Engineer: The target is a RES domain-containing protein from Bacteroidota, possibly just one domain of it. Its site mixes greasy helix and loop surface with scattered charges, so a binder needs nonpolar cover without burying unpaired charge. Target sequence: MEVFRLSSSKYANDLSGTGAKIHGGRWNRKGDAVLYTAGTRALALVEVLVHTTNAYLPLNYQLITIYIPDDSILTIPTKSLPEDWNNIEPSESTSKISTAWLNANEYLSLRVPSVVVEGEYNFLINPLHADFSKVKILRMEDFNFDNRLLKH
The binder is a 76-residue minibinder, two helices joined by a loop. Starting sequence: QSKEELLDEIYSALERMRRADAAIMAFEYGGGPDGDKDKDKDKKISPEELKEAKREYREAMIELAKAAAKFMDASQ

Predicted starting complex, target first:
């Protein structure tokens, strides 16, 4: 299946999950390497916009289309998530789920619901899983933000 | 809907979302370094204003997602 990532040109080829490892995120603790991807191109755009200040948006983004195997995805129903999974400020409850997934190391990918777009999903990919060698960049397309998004 | 109008909607929704987030953060940290056990002392916003800010944040996020989806479709 295809998943999407909007990234600066400098890091567009980097599938290591090092950025998430350094900074942590909603679904991963600092020290855990995880590659975040979106199930749709629009979700990839929204994820960048909600986390980027308008004071600086790089002009050299790329939309990256990534192939992942669809036979190694752990899915989590929204009903099974902790009550606070979609809090504006993340808690440990979501990162604990991904830690369990990483430690089990059974599935290449973890599908989680998007906080931003109801009914859509993000796909977390374990770069240390044996099947990560099957993950391929299919396309890298130049993507430029409009100058109006650079004001503020 | 034109691509320019969709960009204006994205910008507007993003600006609303960031303003609401700033209000939420001010409530959580408005009591100073020690934290304020009495939330009625958070002089800038009330519990009702916090509830409104959270609602505004989520509404703005939904509008952002809708406008972004339309914009990406128009880019194909």
């Amino acid at each position: 299946m295809e998943v999407f990532r909007l990234s600066s040109s400098k890091y567009a080829n980097d599938l290591s999950g090092t950025g998430a490892k350094i900074h942590g995120g909603r679904w991963n603790r600092k020290g855990d390497a995880v590659l975040y991807t979106a199930g749709t191109r629009a979700l990839a755009l929204v994820e960048v916009l909600v986390h980027t200040t308008n004071a600086y948006l790089p002009l050299n983004y790329q939309l990256i289309t990534i192939y992942i195997p669809d036979d190694s995805i752990l899915t989590i129903p929204t009903k099974s998530l902790p009550e606070d999974w979609n809090n504006i400020e993340p808690s440990e409850s979501t990162s604990k789920i991904s830690t369990a997934w990483l430690n089990a190391n059974e599935y290449l990918s973890l599908r989680v619901p998007s906080v931003v777009v109801e009914g859509e999903y993000n796909f977390l990919i374990n770069p240390l899983h044996a099947d990560f060698s099957k993950v391929k960049i299919l396309r890298m397309e130049d993507f430029n933000f409009d100058n109006r998004l650079l004001k503020h | 809907q034109s691509k320019e109008e969709l960009l204006d909607e994205i910008y507007s929704a993003l600006e609303r979302m960031r303003r609401a987030d700033a209000a939420i953060m001010a409530f959580e940290y408005g009591g100073g370094p020690d934290g304020d056990k009495d939330k009625d002392k958070d002089k800038k916003i009330s519990p009702e204003e916090l509830k409104e800010a959270k609602r505004e944040y989520r509404e703005a996020m939904i509008e952002l997602a809708k406008a972004a989806a339309k914009f990406m479709d128009a880019s194909q």

Analyst: On the target, L45, V46, L49 and V50 offer a nonpolar helical face, and I88, V115, V116, V117, F143 and F145 add more from loops. R41 and R148 bring positive charge, E89 and D146 negative. All of this is modelled: the structures are computed, and each binding effect is a prediction, not a measurement. The starting design has no reliable predicted placement on the target, so its contacts can't be described.

Engineer: Is the D8N+R18N+M61R+A68E mutant worth pursuing for binding? That's two mutations in helix 1, then two in helix 2.

Analyst: With no dependable pose, I can't say what the old residues touch. The prediction is no, it binds worse, so the starting sequence remains the working design. The mutant isn't placed reliably either, so the contacts don't explain the drop. The mutations remove two charges from helix 1 and add two to helix 2, and nothing separates their effects.

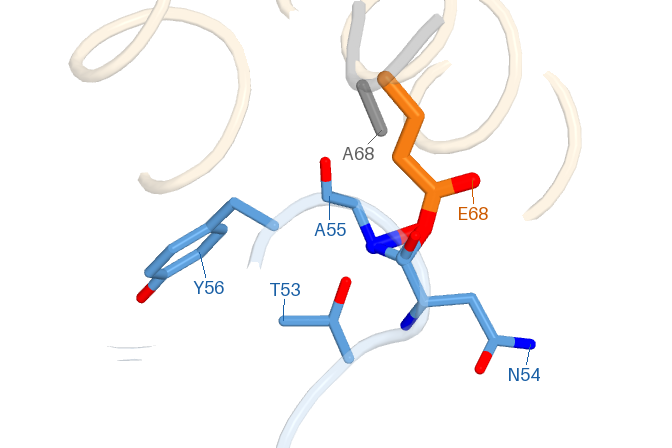
Close-up of A68E, with the old binder laid onto the new pose: old side chain gray, new one orange, and target residues T53, N54, A55 and Y56 blue. Dashes in these pictures mark polar contacts in a single prediction; only those that persist from model to model count as bonds in the text.

Engineer: Explain what Y11V+M72W does to binding. One mutation trims an aromatic in helix 1, the other adds one in helix 2.

Analyst: The old contacts are still unknown. The mutant is predicted to leave binding roughly unchanged, and the working design stays put. The new side chains have no trustworthy placement, so I can't tell whether both mutations are neutral or two effects cancel.

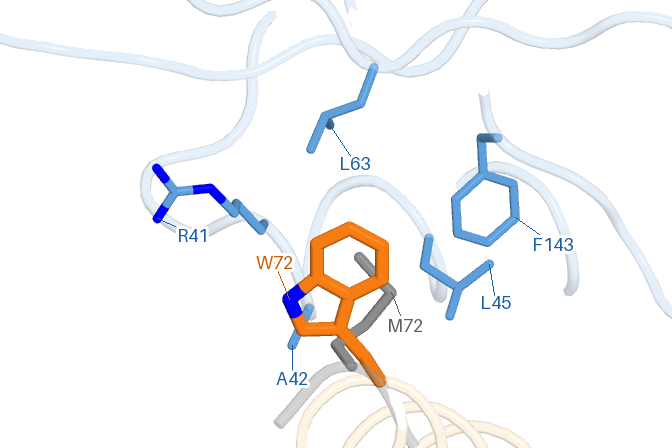
Close-up of M72W with target residues R41, A42, L45, L63 and F143.

Engineer: What happens to binding if we go with E4S+L7V+E28Q+K54T? The first three are in helix 1, the last in helix 2.

Analyst: Again there are no reliable old contacts to compare. Predicted binding improves, by a large margin, and this mutant becomes the working design. It also has a confident pose: S4 hydrogen-bonds to the target's R148, V7 lies against F145 and D146, and T54 rests on I88. Q28 has no lasting contact. Replacing charged K54 with a small, uncharged threonine plausibly suits nonpolar I88, but the four mutations came together, so none earns the credit alone.

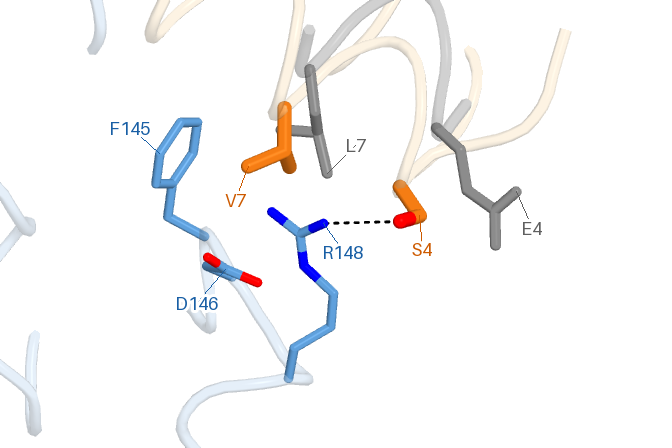
Close-up of L7V and E4S with target residues F145, D146 and R148.

Engineer: What's the verdict on K44P+A65G? K44 is in the loop, A65 in helix 2.

Analyst: K44 has no lasting target contact, while A65 lightly touches the target's V46 and V117. The verdict is unfavourable, with much weaker predicted binding, so the working design holds. G65 keeps the same light touch, but at the other end of the interface V7 and I10 leave F145 for L149, V7 also meets R148, and Y11 loses F145. Glycine makes helices more flexible, which may contribute, though the new proline could matter as much.

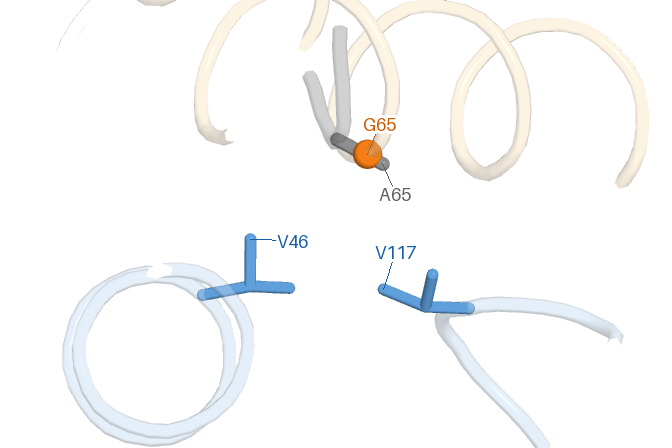
Close-up of A65G with target residues V46 and V117.

Engineer: Is M25F+R58L worth pursuing for binding?

Analyst: In helix 1, M25 sits against the target's E89. In helix 2, the R58 side chain hydrogen-bonds to the backbone of N86. The prediction is no: it binds far worse, and the working design is kept. The mutant has no reliable pose. Leucine can't make R58's hydrogen bond, a likely part of the loss, but M25F isn't ruled out.

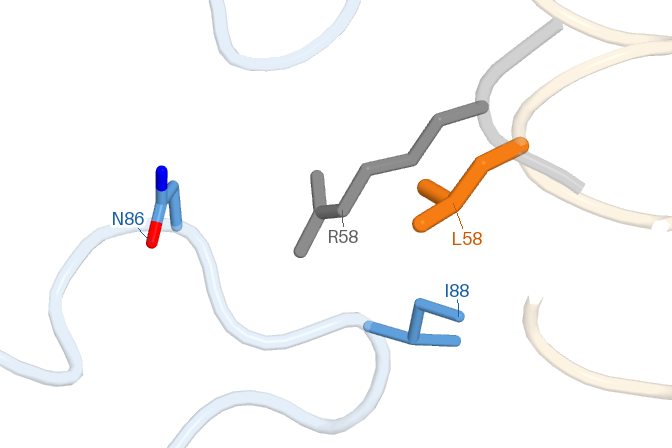
Close-up of R58L with target residues N86 and I88.

Engineer: Explain what R58N+M72L does to binding. Both are in helix 2.

Analyst: R58 makes that same bond to N86's backbone, and M72 covers the target's R41, A42, L45 and F143. The mutant is predicted to impair binding severely, so the working design doesn't change. Its pose is unreliable too. Asparagine is polar but much shorter than arginine, so it may not reach the same partner. M72L could also contribute.

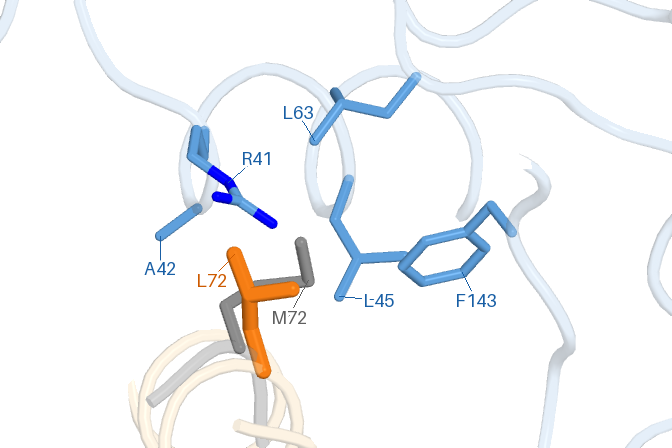
Close-up of M72L with target residues R41, A42, L45, L63 and F143.

Engineer: What happens to binding if we go with Y57W+M61A, one larger side chain and one smaller in helix 2?

Analyst: Y57 rests on the target's I88, and M61 on V116. Predicted binding improves, again by a large margin, and this mutant is the new working design. W57 now covers I88, V115 and V116, while A61 only grazes V116. I24 in helix 1 also gains contact with I88. Tryptophan's broad aromatic surface probably suits this nonpolar patch, although M61A may share the credit.

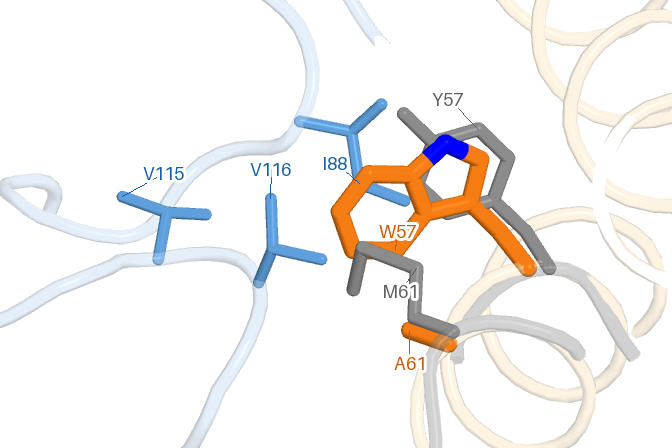
Close-up of Y57W and M61A with target residues I88, V115 and V116.

Engineer: What's the verdict on D21K+F27W+K43E+W57Y? The last one puts the tyrosine back.

Analyst: In helix 1, D21 sits near the target's E89, like charge facing like, and F27 has no lasting target contact. Nor does K43 in the loop. W57 covers I88, V115 and V116. The verdict is unfavourable, with weaker predicted binding, so W57 stays in the working design. K21 does gain a salt bridge to E89 and contact with I88, but Y57 keeps only I88. The smaller aromatic surface is a plausible reason, though other contacts shift too: V7 and I10 leave F145, and Y11 loses a hydrogen bond to D146.

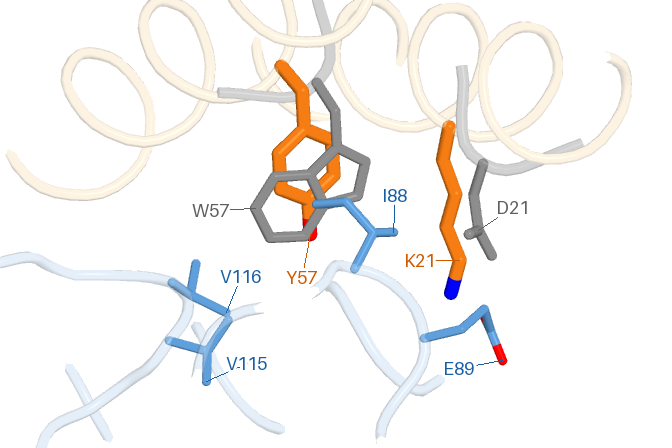
Close-up of W57Y and D21K with target residues I88, E89, V115 and V116.

Engineer: Is M25R+D34E worth pursuing? It puts a positive charge in helix 1 and swaps one acid for another in the loop.

Analyst: M25 lies against the target's E89, and D34 touches nothing steadily. Not for binding; it's predicted to be about the same, and the working design remains. R25 keeps the contact and adds a salt bridge to E89, while E34 stays clear of the target. Salt bridges at a surface often gain little, because both charges give up water to form them. That may be the case here.

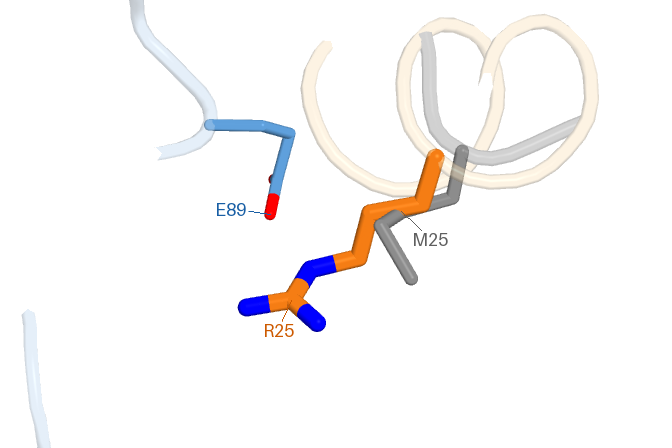
Close-up of M25R with target residue E89.

Engineer: Explain what S4N+L14F+W57M+A69D does to binding, with two mutations in each helix.

Analyst: S4 grazes the target's R148, L14 sits on L49 and V50, W57 covers I88, V115 and V116, and A69 lightly meets A42. The mutant is predicted to impair binding badly, and the working design stands. No reliable pose remains to show new contacts. Losing tryptophan's aromatic surface is one likely cost, but any of the other three could contribute.

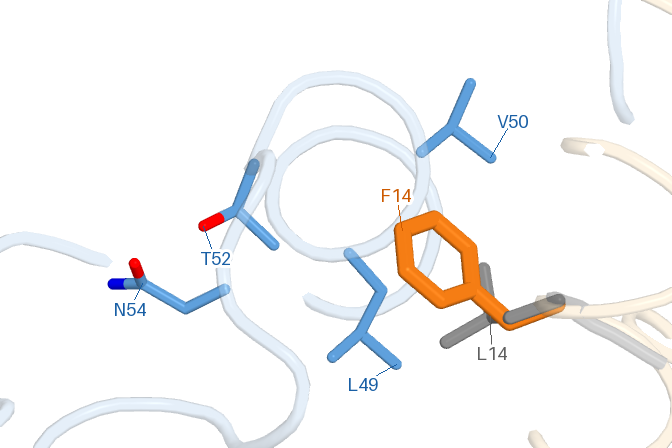
Close-up of L14F, with the variant laid onto the earlier design's pose, and target residues L49, V50, T52 and N54.

Engineer: What happens to binding if we go with Y11F+A61G? The first only removes a hydroxyl from helix 1.

Analyst: Y11 touches the target's Y56, F145 and D146 and hydrogen-bonds to D146. In helix 2, A61 just brushes V116. Predicted binding gets weaker, so neither mutation is adopted. F11 shifts to L149 without the hydrogen bond, V7 loses F145, and G61 still brushes V116. A more flexible helix at G61 may be part of it, but the contacts don't settle which mutation matters.

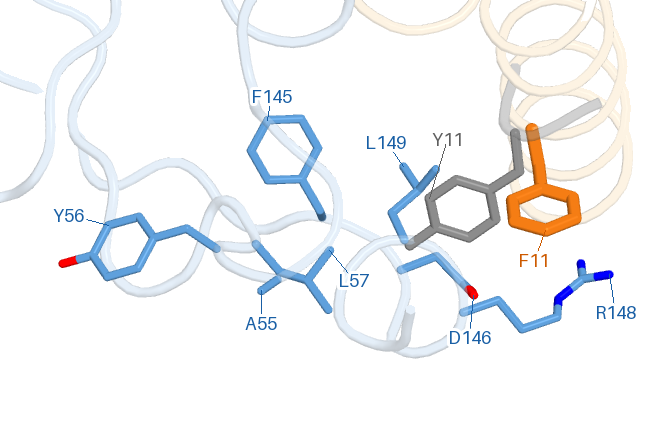
Close-up of Y11F with target residues A55, Y56, L57, F145, D146, R148 and L149.

Engineer: What's the verdict on S12D+Y29A, both in helix 1?

Analyst: Neither S12 nor Y29 has a lasting target contact. The verdict is neutral: predicted binding is about unchanged, and so is the working design. D12 and A29 don't engage the target either, which fits the small effect.

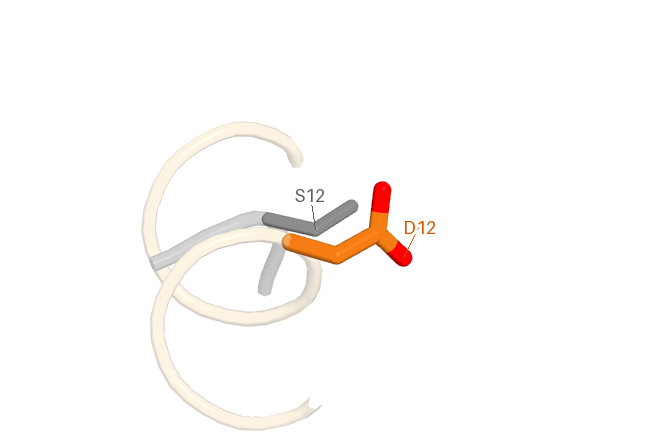
Close-up of S12D, with no target residue close enough to be drawn.

Engineer: Is A65W+A69L+F71M+Q76E worth pursuing? Three are in helix 2, and Q76 is in the tail after it.

Analyst: A65 rests on the target's V117, and A69 grazes A42. F71 covers L45, F143 and F145, while Q76 lies along R41. The prediction is no, it binds far worse, and the working design is retained. Yet some contacts grow: W65 reaches A42, L43, V117 and E120, L69 sits on A42, and E76 forms a salt bridge with R41. M71 keeps only L45, and V7 and I10 leave F145. Bulk in place of two small alanines may fit poorly, though the loss can't be pinned on one mutation.

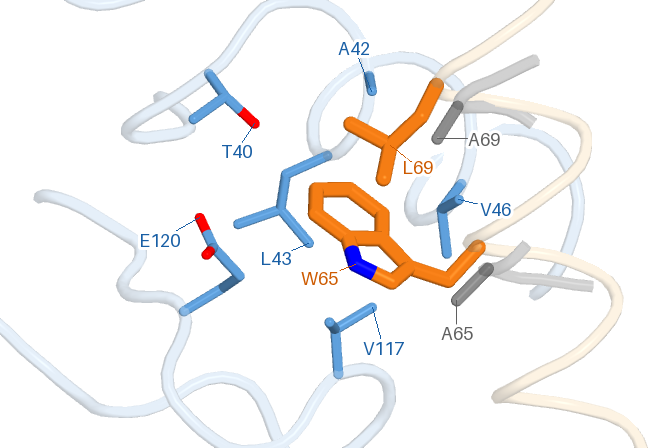
Close-up of A65W and A69L with target residues T40, A42, L43, V46, V117 and E120.

Engineer: Explain what L64E+A69L does to binding. Both are in helix 2.

Analyst: L64 sits on the target's V46, and A69 lightly touches A42. The mutant is predicted to impair binding severely, leaving the working design as it was. It has no dependable pose. A negative charge facing nonpolar V46 is a likely problem, but the larger side chain at 69 may also hurt.

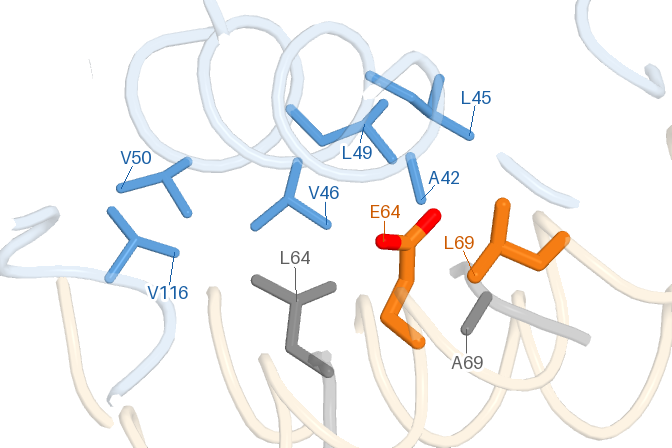
Close-up of L64E and A69L with target residues A42, L45, V46, L49, V50 and V116.

Engineer: What happens to binding if we go with Y11A+E15Q in helix 1? The first removes nearly the whole tyrosine side chain.

Analyst: Y11 has its contacts with the target's Y56, F145 and D146, plus the hydrogen bond to D146. E15 has no lasting contact. Nothing much, by prediction: binding is roughly unchanged, and the working design keeps Y11. A11 only skims R148 and L149, and Q15 touches nothing steadily. V7 and I10 move off F145, with V7 now meeting R148 and L149, and F71 loses F145 as well. Perhaps Y11's polar contact repays little more than the water it displaces.

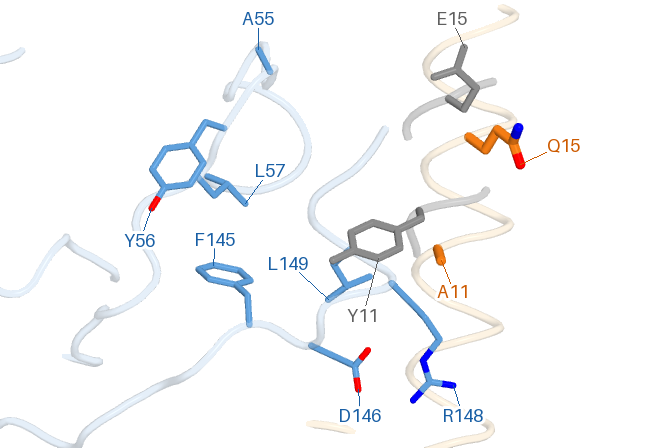
Close-up of Y11A and E15Q with target residues A55, Y56, L57, F145, D146, R148 and L149.

Engineer: What's the verdict on Y11E+R18W+R58K+A65F, two mutations per helix?

Analyst: Y11 has the contacts just described. R18's side chain hydrogen-bonds to the backbone of the target's T52 and N54, R58's does the same with N86, and A65 rests on V117. The verdict is unfavourable, with far weaker predicted binding, so the working design is unchanged. E11 lies against R148, W18 only skims L49, V50 and H152, and K58 finds no lasting contact. F65 spreads over A42, L43, V46, V117 and E120, while T54 loses I88. Losing both arginines' hydrogen bonds probably costs binding, but four mutations are tangled together.

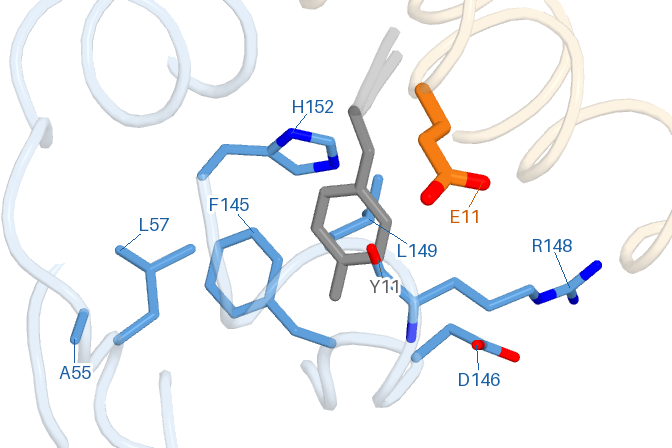
Close-up of Y11E with target residues A55, L57, F145, D146, R148, L149 and H152.

Engineer: Is Y11W+M17V+I24Y+R58V worth pursuing? Only R58V is in helix 2.

Analyst: Besides Y11's contacts, M17 sits on the target's V50, I24 on I88, and R58 bonds to N86's backbone. The prediction is no, it binds far worse, and the working design is kept. The pose is unreliable, so new contacts can't be read. Valine's side chain can't hydrogen-bond, which may explain part of the loss. The three helix 1 mutations remain possible contributors.

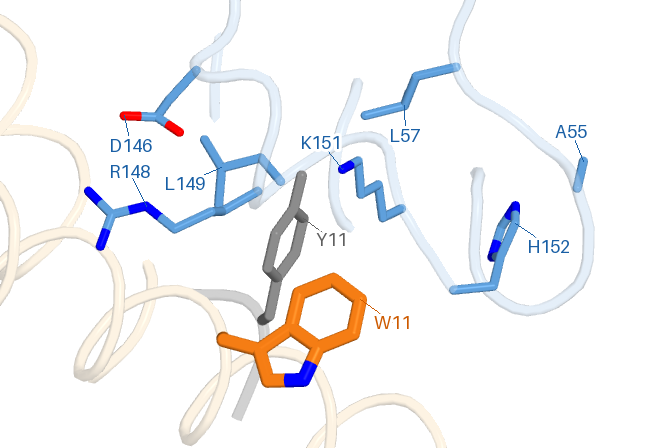
Close-up of Y11W with target residues A55, L57, D146, R148, L149, K151 and H152.

Engineer: Explain what Y11A+D38R does to binding. D38 is in the loop.

Analyst: Y11 touches Y56, F145 and D146 and bonds to D146, while D38 has no lasting target contact. The mutant is predicted to leave binding about unchanged, so the working design carries on. A11 skims R148 and L149, and R38 stays clear of the target. V7, I10 and F71 all lose F145. The lost tyrosine contacts seem to carry little predicted weight.

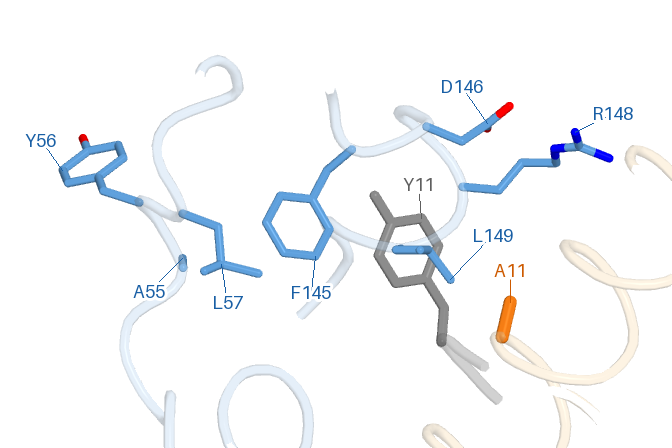
Close-up of Y11A with target residues A55, Y56, L57, F145, D146, R148 and L149.

Engineer: What happens to binding if we go with Y11A+D21L+M25R+F71Y? Only F71Y is in helix 2.

Analyst: Y11 has its usual contacts, D21 sits near like-charged E89, M25 lies against E89, and F71 covers L45, F143 and F145. Binding is predicted to stay roughly the same, and the working design isn't replaced. A11 skims R148 and L149, L21 touches E89, R25 adds a salt bridge there, and Y71 keeps only L45. Gains and losses may cancel, but the contacts can't show that.

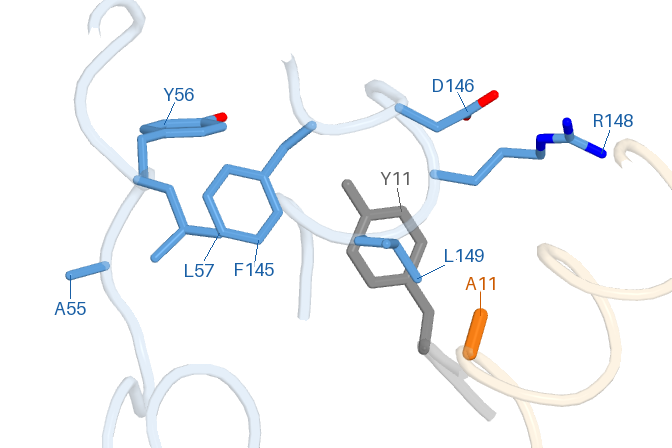
Close-up of Y11A with target residues A55, Y56, L57, F145, D146, R148 and L149.

Engineer: Which design is the overall best, then?

Analyst: The one carrying E4S, L7V, E28Q, K54T, Y57W and M61A, predicted to bind far better than the start. Its sequence: QSKSELVDEIYSALERMRRADAAIMAFQYGGGPDGDKDKDKDKKISPEELKEATREWREAAIELAKAAAKFMDASQ

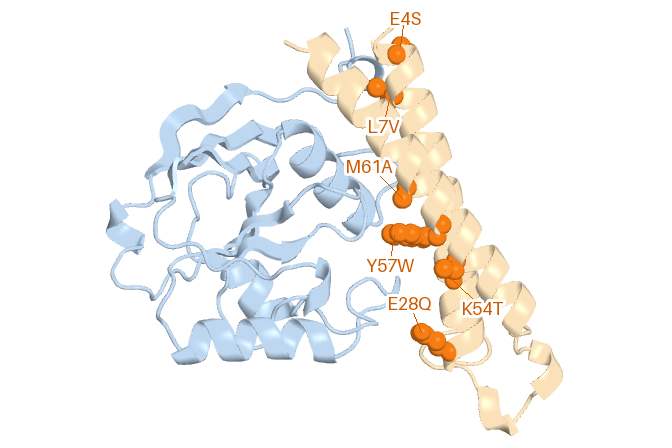
The whole final complex, with the target pale blue, the binder pale orange, and the side chains that differ from the start shown as orange spheres.

Engineer: What does this target want from a binder?

Analyst: The predictions favor a nonpolar core with a few well-placed polar anchors. In helix 2, position 57 wants a broad aromatic: W57 covers I88, V115 and V116, and both mutants that replace it, with Y or M, lose. L64 faces V46, where a nonpolar side chain looks suitable and a negative charge risky. M72 covers R41, A42, L45 and F143. In helix 1, L14 and M17 cover L49 and V50, and I24 meets I88.

Engineer: And the polar anchors?

Analyst: Keep R58, whose side chain bonds to N86's backbone. Mutants with L, N, K or V there all fare far worse, though always alongside other mutations. R18 makes similar bonds to T52 and N54, and D8 forms a salt bridge with R148. Both look worth keeping, on thinner evidence.

Engineer: What should we avoid, and where is there freedom?

Analyst: Keep 65 and 69 small but not glycine: G, W and F at 65, and D and L at 69, appear only in losing mutants, never alone. Position 11 tolerates alanine in three neutral mutants, so its hydrogen bond seems dispensable, while F, E and W there appear only in losing combinations. M25R is neutral twice, so a new salt bridge to E89 needn't help. Positions 12, 15, 29, 34 and 38 don't touch the target, and their mutations look neutral. Above all, more contacts don't guarantee better predicted binding; the bulky mutants at 65 show that.